User: What surface of the target, an integron gene cassette protein, does this nanobody cover?

Target: MQDVDQLPPVKQGLWFFAGVTTCHVHIVRHHTLYGTGDADDPPELARDREVECYYIRFDKPHTPVPWQDGGAALSLREAVFLAERRLGPVVCWAD

Starting nanobody: DVQLQASGGGSVQAGGSLRLSCVASQNGFFPEVSGWYRQVPGSQRERVALISIVSTVYAGSVEGRFTISRDNAKNSIYLQMNNLKPEDSAVYYCRARDGKDYWGQGTQVTVSS

Co-folded model of the target and the binder:
């Protein structure tokens, strides 16, 4: 996931922790969908896949890391939807 | 603090169908890998079906009879179980992995012959 955080976002915005604290959300286009890397998982899920995908990265107060994992999607539109579902009710995108 | 709530279990005759549901307490939670496991008392919990944004995977014993699906708008995954057999009787658990490992409390499925 560190590779994703070095890439420029294709979409970025603000979300509001507890409704009041301004925080950031990035959507990052990538060419690798990272697998689970778990030996107990089937190879179809454990292995990385070469596919265009969109990672959701967000920050929030009082965490030990700068970016939290918001998951991934196979399209920008779906990534926006998932980000808004997870970080809403209000996400303000910079367009 | 994500909680998973499994439901939809019950008693059914062999050949019957059930639909299990698993709802996450946090919106947008099922983004990566989630699935269904089952356990018979005294045995290890076994993988039944997994779903990701690109793939589904089934245990061989259920392939063709069970279908996993995901609805991100409802924060839910489902397991449609058709042509149930007595050996499908178990407690069914949903699982989600998103940096952490989350398990539902389970729902009992009992298939009588």
């Amino acid at each position: 996931m560190q590779d994703v955080d070095q890439l420029p976002p294709v979409k970025q915005g603000l979300w509001f922790f507890a409704g009041v604290t301004t925080c950031h959300v990035h959507i990052v286009r990538h060419h690798t969908l990272y697998g689970t890397g778990d030996a107990d998982d089937p190879p179809e899920l454990a292995r990385d896949r070469e596919v265009e995908c969109y990672y959701i990265r967000f920050d929030k107060p009082h965490t030990p890391v700068p970016w939290q994992d918001g998951g991934a999607a196979l399209s920008l539109r779906e990534a926006v939807f998932l980000a808004e579902r997870r970080l809403g009710p209000v996400v303000c995108w910079a367009d | 603090d994500v909680q998973l709530q499994a439901s939809g279990g019950g008693s059914v005759q062999a050949g019957g169908s059930l639909r299990l549901s698993c709802v996450a307490s946090q919106n947008g939670f099922f983004p990566e890998v989630s699935g269904w496991y089952r356990q018979v008392p005294g045995s290890q919990r076994e993988r039944v079906a997994l779903i990701s944004i690109v793939s589904t995977v089934y245990a061989g014993s259920v392939e063709g009879r069970f279908t996993i699906s995901r609805d991100n708008a409802k924060n839910s995954i489902y397991l449609q179980m058709n042509n149930l057999k007595p050996e499908d009787s178990a407690v069914y658990y949903c699982r989600a992995r998103d940096g952490k490992d989350y398990w539902g409390q389970g729902t009992q499925v009992t298939v009588s012959s």

Reply: It covers an acidic loop around the target's Asp38 and Asp41, a hydrophobic patch including Leu33, Leu45 and Leu74, a strand from Asp69 to Ala73, and a helix bearing Leu82, Arg85 and Arg86. Numbering is sequential along each chain, with no antibody scheme. All structures and outcomes here are computed, so real binding may differ.

User: The first step gives the binder glutamate in place of Asn27 and phenylalanine in place of Leu50. What happens?

Reply: The pair is predicted to be severely damaging. Asn27 hydrogen-bonds to the target's Arg85, and Leu50 rests against its Pro42 and Leu45. The variant has no reliable placement, so neither mutation can be singled out.

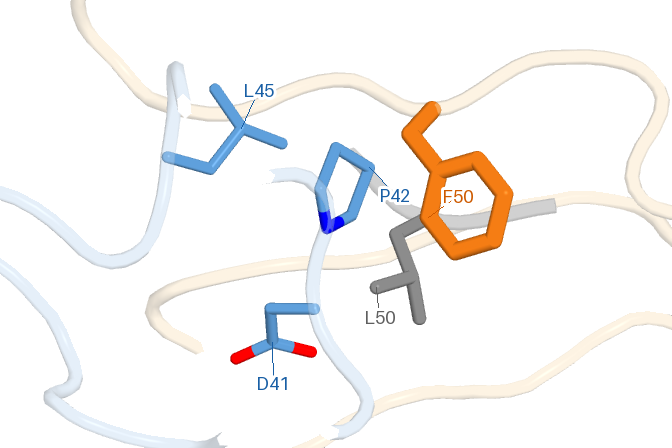
Phenylalanine in place of Leu50 near the target's Asp41, Pro42 and Leu45, with the old side chain gray, the new one orange and target residues blue. Dashes in these pictures mark polar contacts in a single prediction; the text goes by what most predictions agree on, which may be fewer bonds.

User: What about glutamine in place of Glu32, in CDR1?

Reply: This is predicted to be highly advantageous, and it becomes the running best. Glu32 sits near the target's Asp69, like charge against like. Glutamine instead hydrogen-bonds to the target's backbone at Tyr34 and Gly35 and touches Thr36. Shedding the charge and gaining a hydrogen-bond donor probably outweigh the loss of Asn27's bond to Arg85.

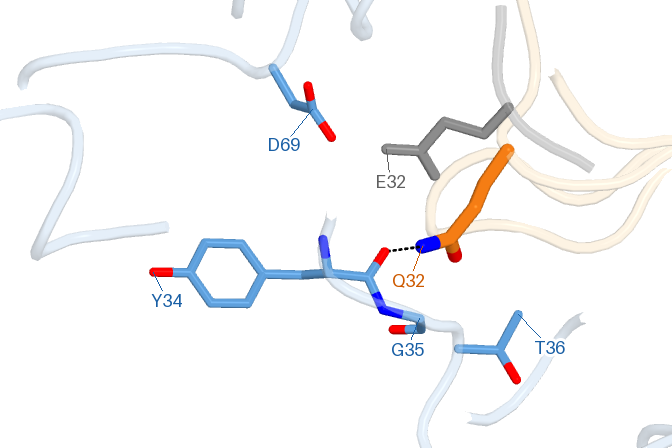
Glutamine in place of Glu32, with the target's Tyr34, Gly35, Thr36 and Asp69.

User: And aspartate in place of Gly28, with serine in place of Gln32?

Reply: Together they are predicted to be very damaging. Gly28 only skims the target's helix, while Gln32 holds its loop backbone. Aspartate may crowd the helix, or serine may fall short of the loop, but the modelled complex is too uncertain to tell.

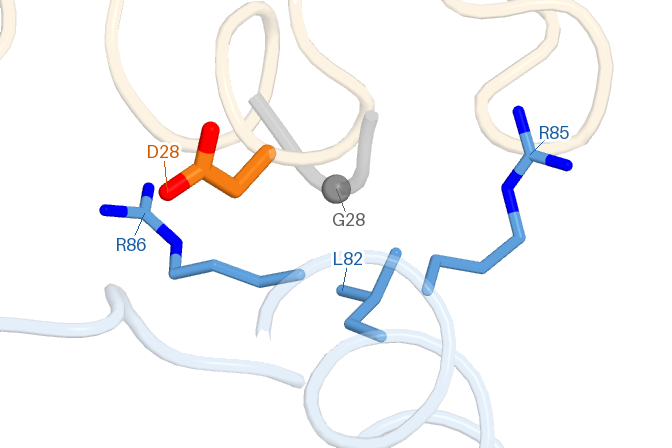
Aspartate in place of Gly28, laid onto the earlier design's pose, by the target's Leu82, Arg85 and Arg86.

User: How does glutamate in place of Asp98, in CDR3, fare?

Reply: It is predicted to be damaging. Asp98 lies near the target's Asp69, whereas glutamate forms a salt bridge with its Arg86. That looks favorable, so the contacts leave the result unexplained.

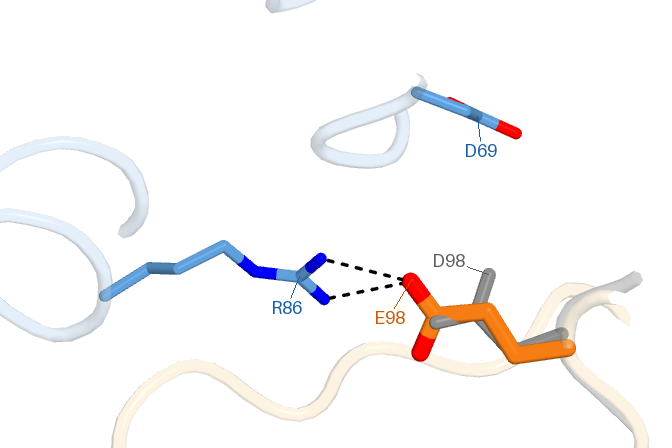
Glutamate in place of Asp98, with the target's Asp69 and Arg86.

User: What does tyrosine in place of Phe30 do?

Reply: This CDR1 mutation is predicted to be damaging. Phenylalanine touches the target's Ala72, Ala73 and Leu82; tyrosine keeps only Leu82. The added hydroxyl may displace the ring from the strand, and Asn27's restored bond to Arg85 does not make up for it.

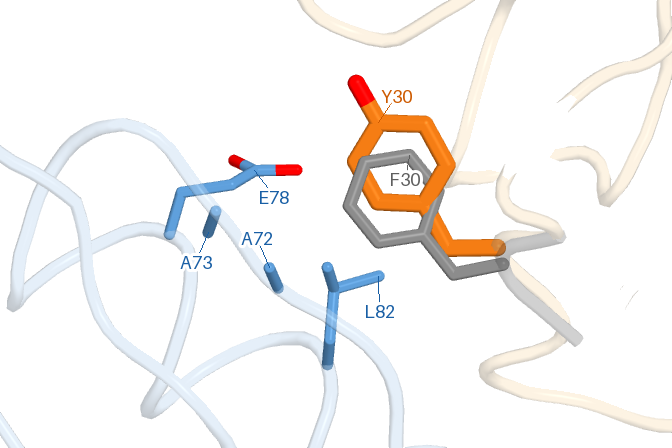
Tyrosine in place of Phe30, with the target's Ala72, Ala73, Glu78 and Leu82.

User: In CDR2, what about tyrosine in place of Ser55 and serine in place of Val57?

Reply: The combination is predicted to be damaging. Tyrosine lies against the target's Glu44, Leu45 and Arg49, which Ser55 only brushes. However, position 57 gives up valine's contact with the target's Pro42 and Glu44. That loss may dominate, though neither mutation is tested alone.

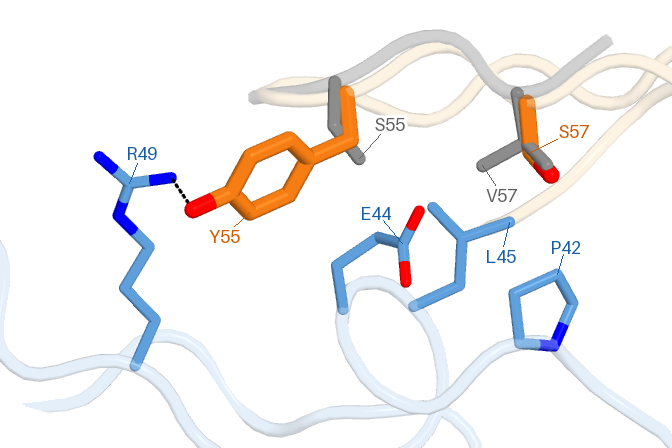
Tyrosine in place of Ser55 and serine in place of Val57, with the target's Pro42, Glu44, Leu45 and Arg49.

User: And aspartate in place of Ser52, with lysine in place of Arg97?

Reply: This step is predicted to be advantageous, and both mutations join the running best. Ser52 hardly reaches the target, but aspartate contacts its Leu45 and forms a salt bridge with its Arg49. In CDR3, lysine pairs with the target's Asp38 and Asp41, where arginine pairs only with Asp41 in the preceding design. Both match local charge, so either could contribute.

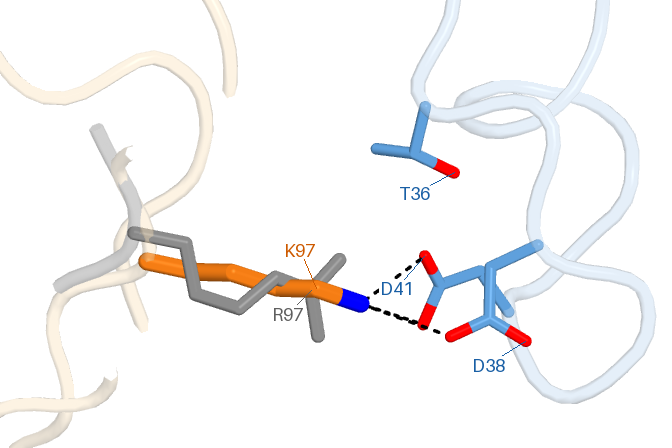
Lysine in place of Arg97, with the target's Thr36, Asp38 and Asp41.

User: What follows from glutamine in place of Asn27?

Reply: It is predicted to be tolerated, leaving the running best unchanged. The longer side chain settles against the target's Arg85, which asparagine now only grazes, but the binder's Gln32 loses its bond to the target's Gly35. The effects may cancel.

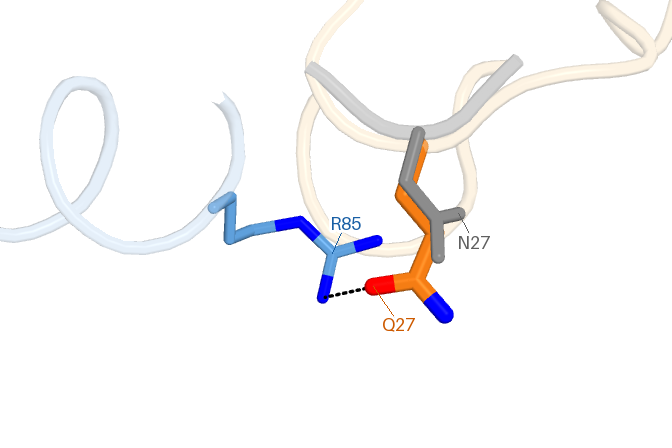
Glutamine in place of Asn27, beside the target's Arg85.

User: What about tyrosine in place of both Phe30 and Asp52?

Reply: That is predicted to be strongly damaging. Phe30 lies against the target's Leu82 and Arg85, and Asp52 pairs with its Arg49. The new contacts cannot be modelled with confidence. Tyrosine at 30 is already unfavorable alone, and removing the charge at 52 may add to the cost.

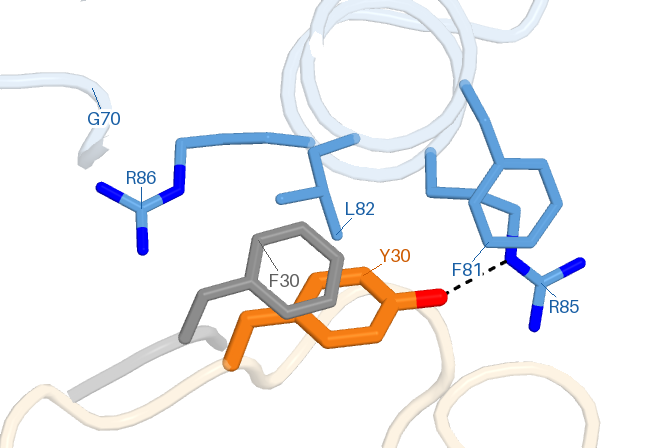
Tyrosine in place of Phe30, with the target's Gly70, Phe81, Leu82, Arg85 and Arg86.

User: And isoleucine in place of Ser55?

Reply: The swap is predicted to be tolerated, with no clear gain, and is not kept. It trades a hydrogen bond to the target's Arg49 for contact with its Glu44 and Leu45. The binder's Val33 and Val54 lose some contacts, perhaps offsetting the added surface.

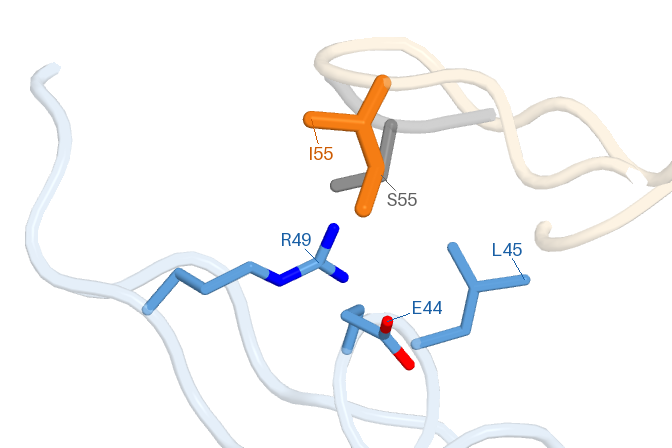
Isoleucine in place of Ser55, with the target's Glu44, Leu45 and Arg49.

User: How about leucine in place of Gln32 and tyrosine in place of Ile53?

Reply: These are predicted to be heavily damaging, and no dependable binding arrangement emerges. Leucine's side chain cannot make Gln32's hydrogen bonds. Ile53 nestles among the target's Leu33, Ala72, Ala73 and Leu74, where tyrosine may be too large. Either could be responsible.

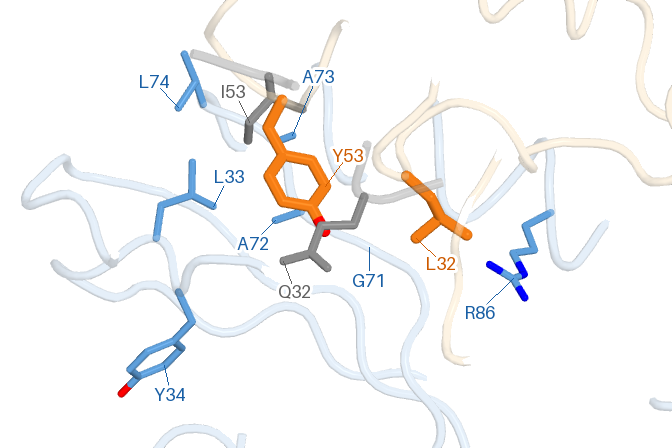
Tyrosine in place of Ile53 and leucine in place of Gln32, with the target's Leu33, Tyr34, Gly71 to Leu74 and Arg86.

User: What happens with asparagine in place of Phe30 and glycine in place of Leu50?

Reply: The pair is predicted to be advantageous and is carried into the running best. Asparagine keeps phenylalanine's contact with the target's Leu82, touches Gly71 and hydrogen-bonds to the backbone of Gly70 and Ala72. Glycine gives up most of leucine's contact with the target's Pro42 and Leu45, yet the binder's Arg47 gains a salt bridge to Asp41 and its Gln26 meets Arg86. Smaller side chains may let the binder settle differently, though the credit cannot be divided.

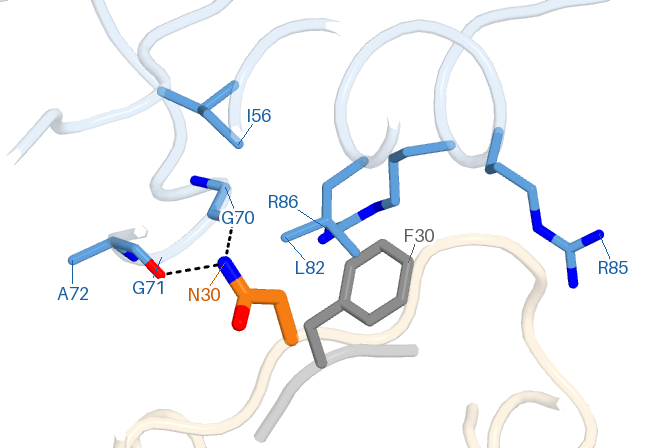
Asparagine in place of Phe30, with the target's Ile56, Gly70 to Ala72, Leu82, Arg85 and Arg86.

User: And phenylalanine in place of Asn30, with serine in place of Asp52?

Reply: This double reversal is predicted to be very damaging. Phenylalanine retains only the target's Leu82, losing the backbone bonds, and serine loses the salt bridge to its Arg49. Those polar contacts probably matter, as small gains elsewhere do not compensate.

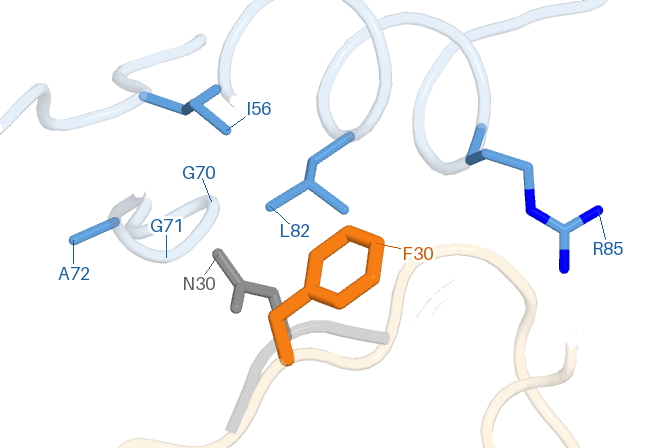
Phenylalanine in place of Asn30, with the target's Ile56, Gly70 to Ala72, Leu82 and Arg85.

User: What about arginine in place of Ile51?

Reply: It is predicted to be tolerated, and the running best stands. Both side chains make only marginal contact with the target's Leu45, which probably explains why so different a residue changes so little.

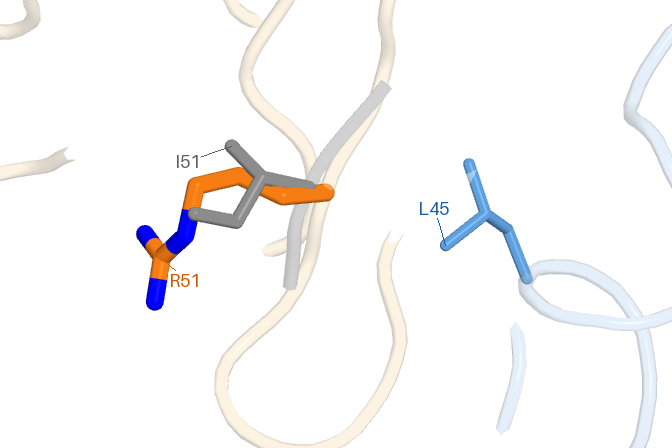
Arginine in place of Ile51, near the target's Leu45.

User: And aspartate in place of Val54?

Reply: This mutation is predicted to be severely damaging. Valine fits against the target's Leu33, Arg49, Val51 and Leu74, while aspartate only brushes Arg49 and Leu74 and forms no salt bridge. A charge probably suits this mostly hydrophobic patch poorly, despite the nearby arginine.

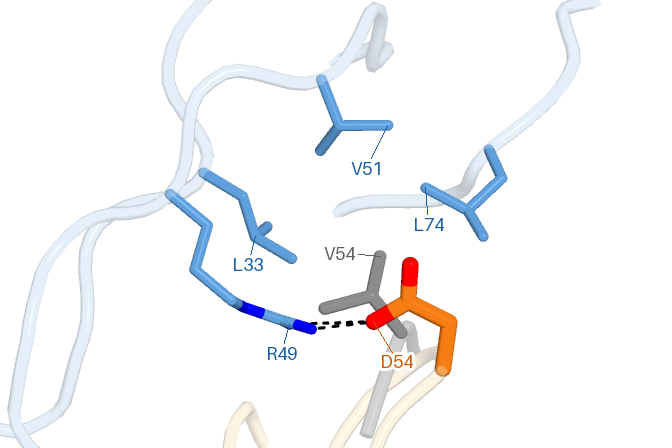
Aspartate in place of Val54, with the target's Leu33, Arg49, Val51 and Leu74.

User: What does phenylalanine in place of Lys97 do?

Reply: It is predicted to be damaging. The ring keeps lysine's contact with the target's Thr36 but loses the salt bridges to Asp38 and Asp41, suggesting that this loop needs a positive partner.

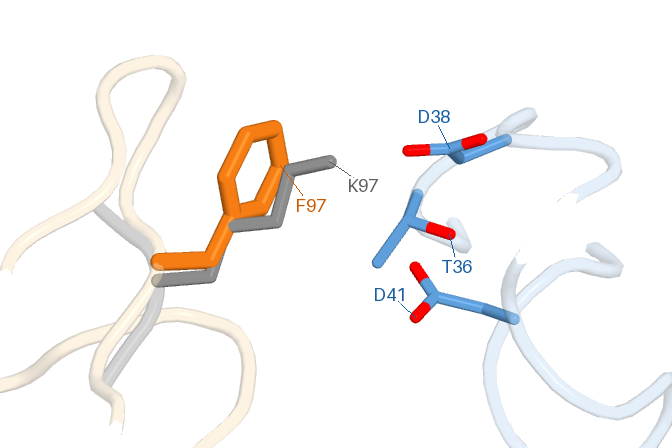
Phenylalanine in place of Lys97, with the target's Thr36, Asp38 and Asp41.

User: Which design comes out best overall?

Reply: The one carrying Asn30, Gln32, Gly50, Asp52 and Lys97. It is predicted to be far better than the start, with a confidently modelled interface.

Final nanobody: DVQLQASGGGSVQAGGSLRLSCVASQNGFNPQVSGWYRQVPGSQRERVAGIDIVSTVYAGSVEGRFTISRDNAKNSIYLQMNNLKPEDSAVYYCRAKDGKDYWGQGTQVTVSS

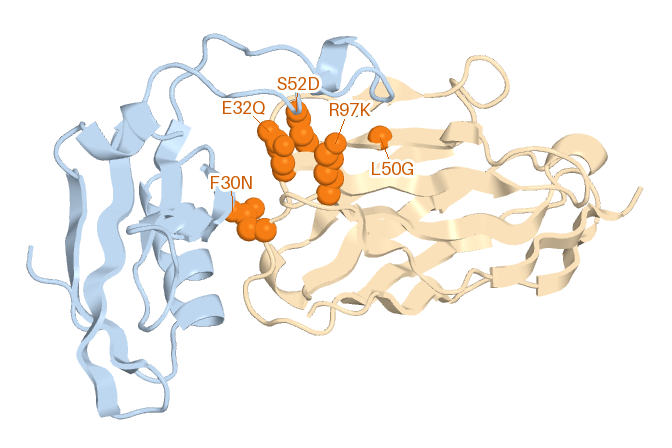
The whole final complex, with the target pale blue, the binder pale orange and side chains that differ from the start as orange spheres.

User: So what does this target want from a binder?

Reply: The predictions favor neutral amides at binder positions 30 and 32, bonding to exposed target backbone, and aliphatic side chains at 53 and 54, against the patch around its Leu33 and Leu74. They favor matched charges too: aspartate at 52 facing the target's Arg49, and lysine at 97 facing its Asp38 and Asp41, with the binder's Arg47 and Arg95 also reaching Asp41. Support for Asn30, Gly50, Asp52 and Ile53 comes from paired mutations, so it is less certain.

Binder positions 27, 51 and 55 allow some variation. The predictions argue against acids at 32 or 54, tyrosine at 30, glutamate at 98 and losing the positive charge at 97.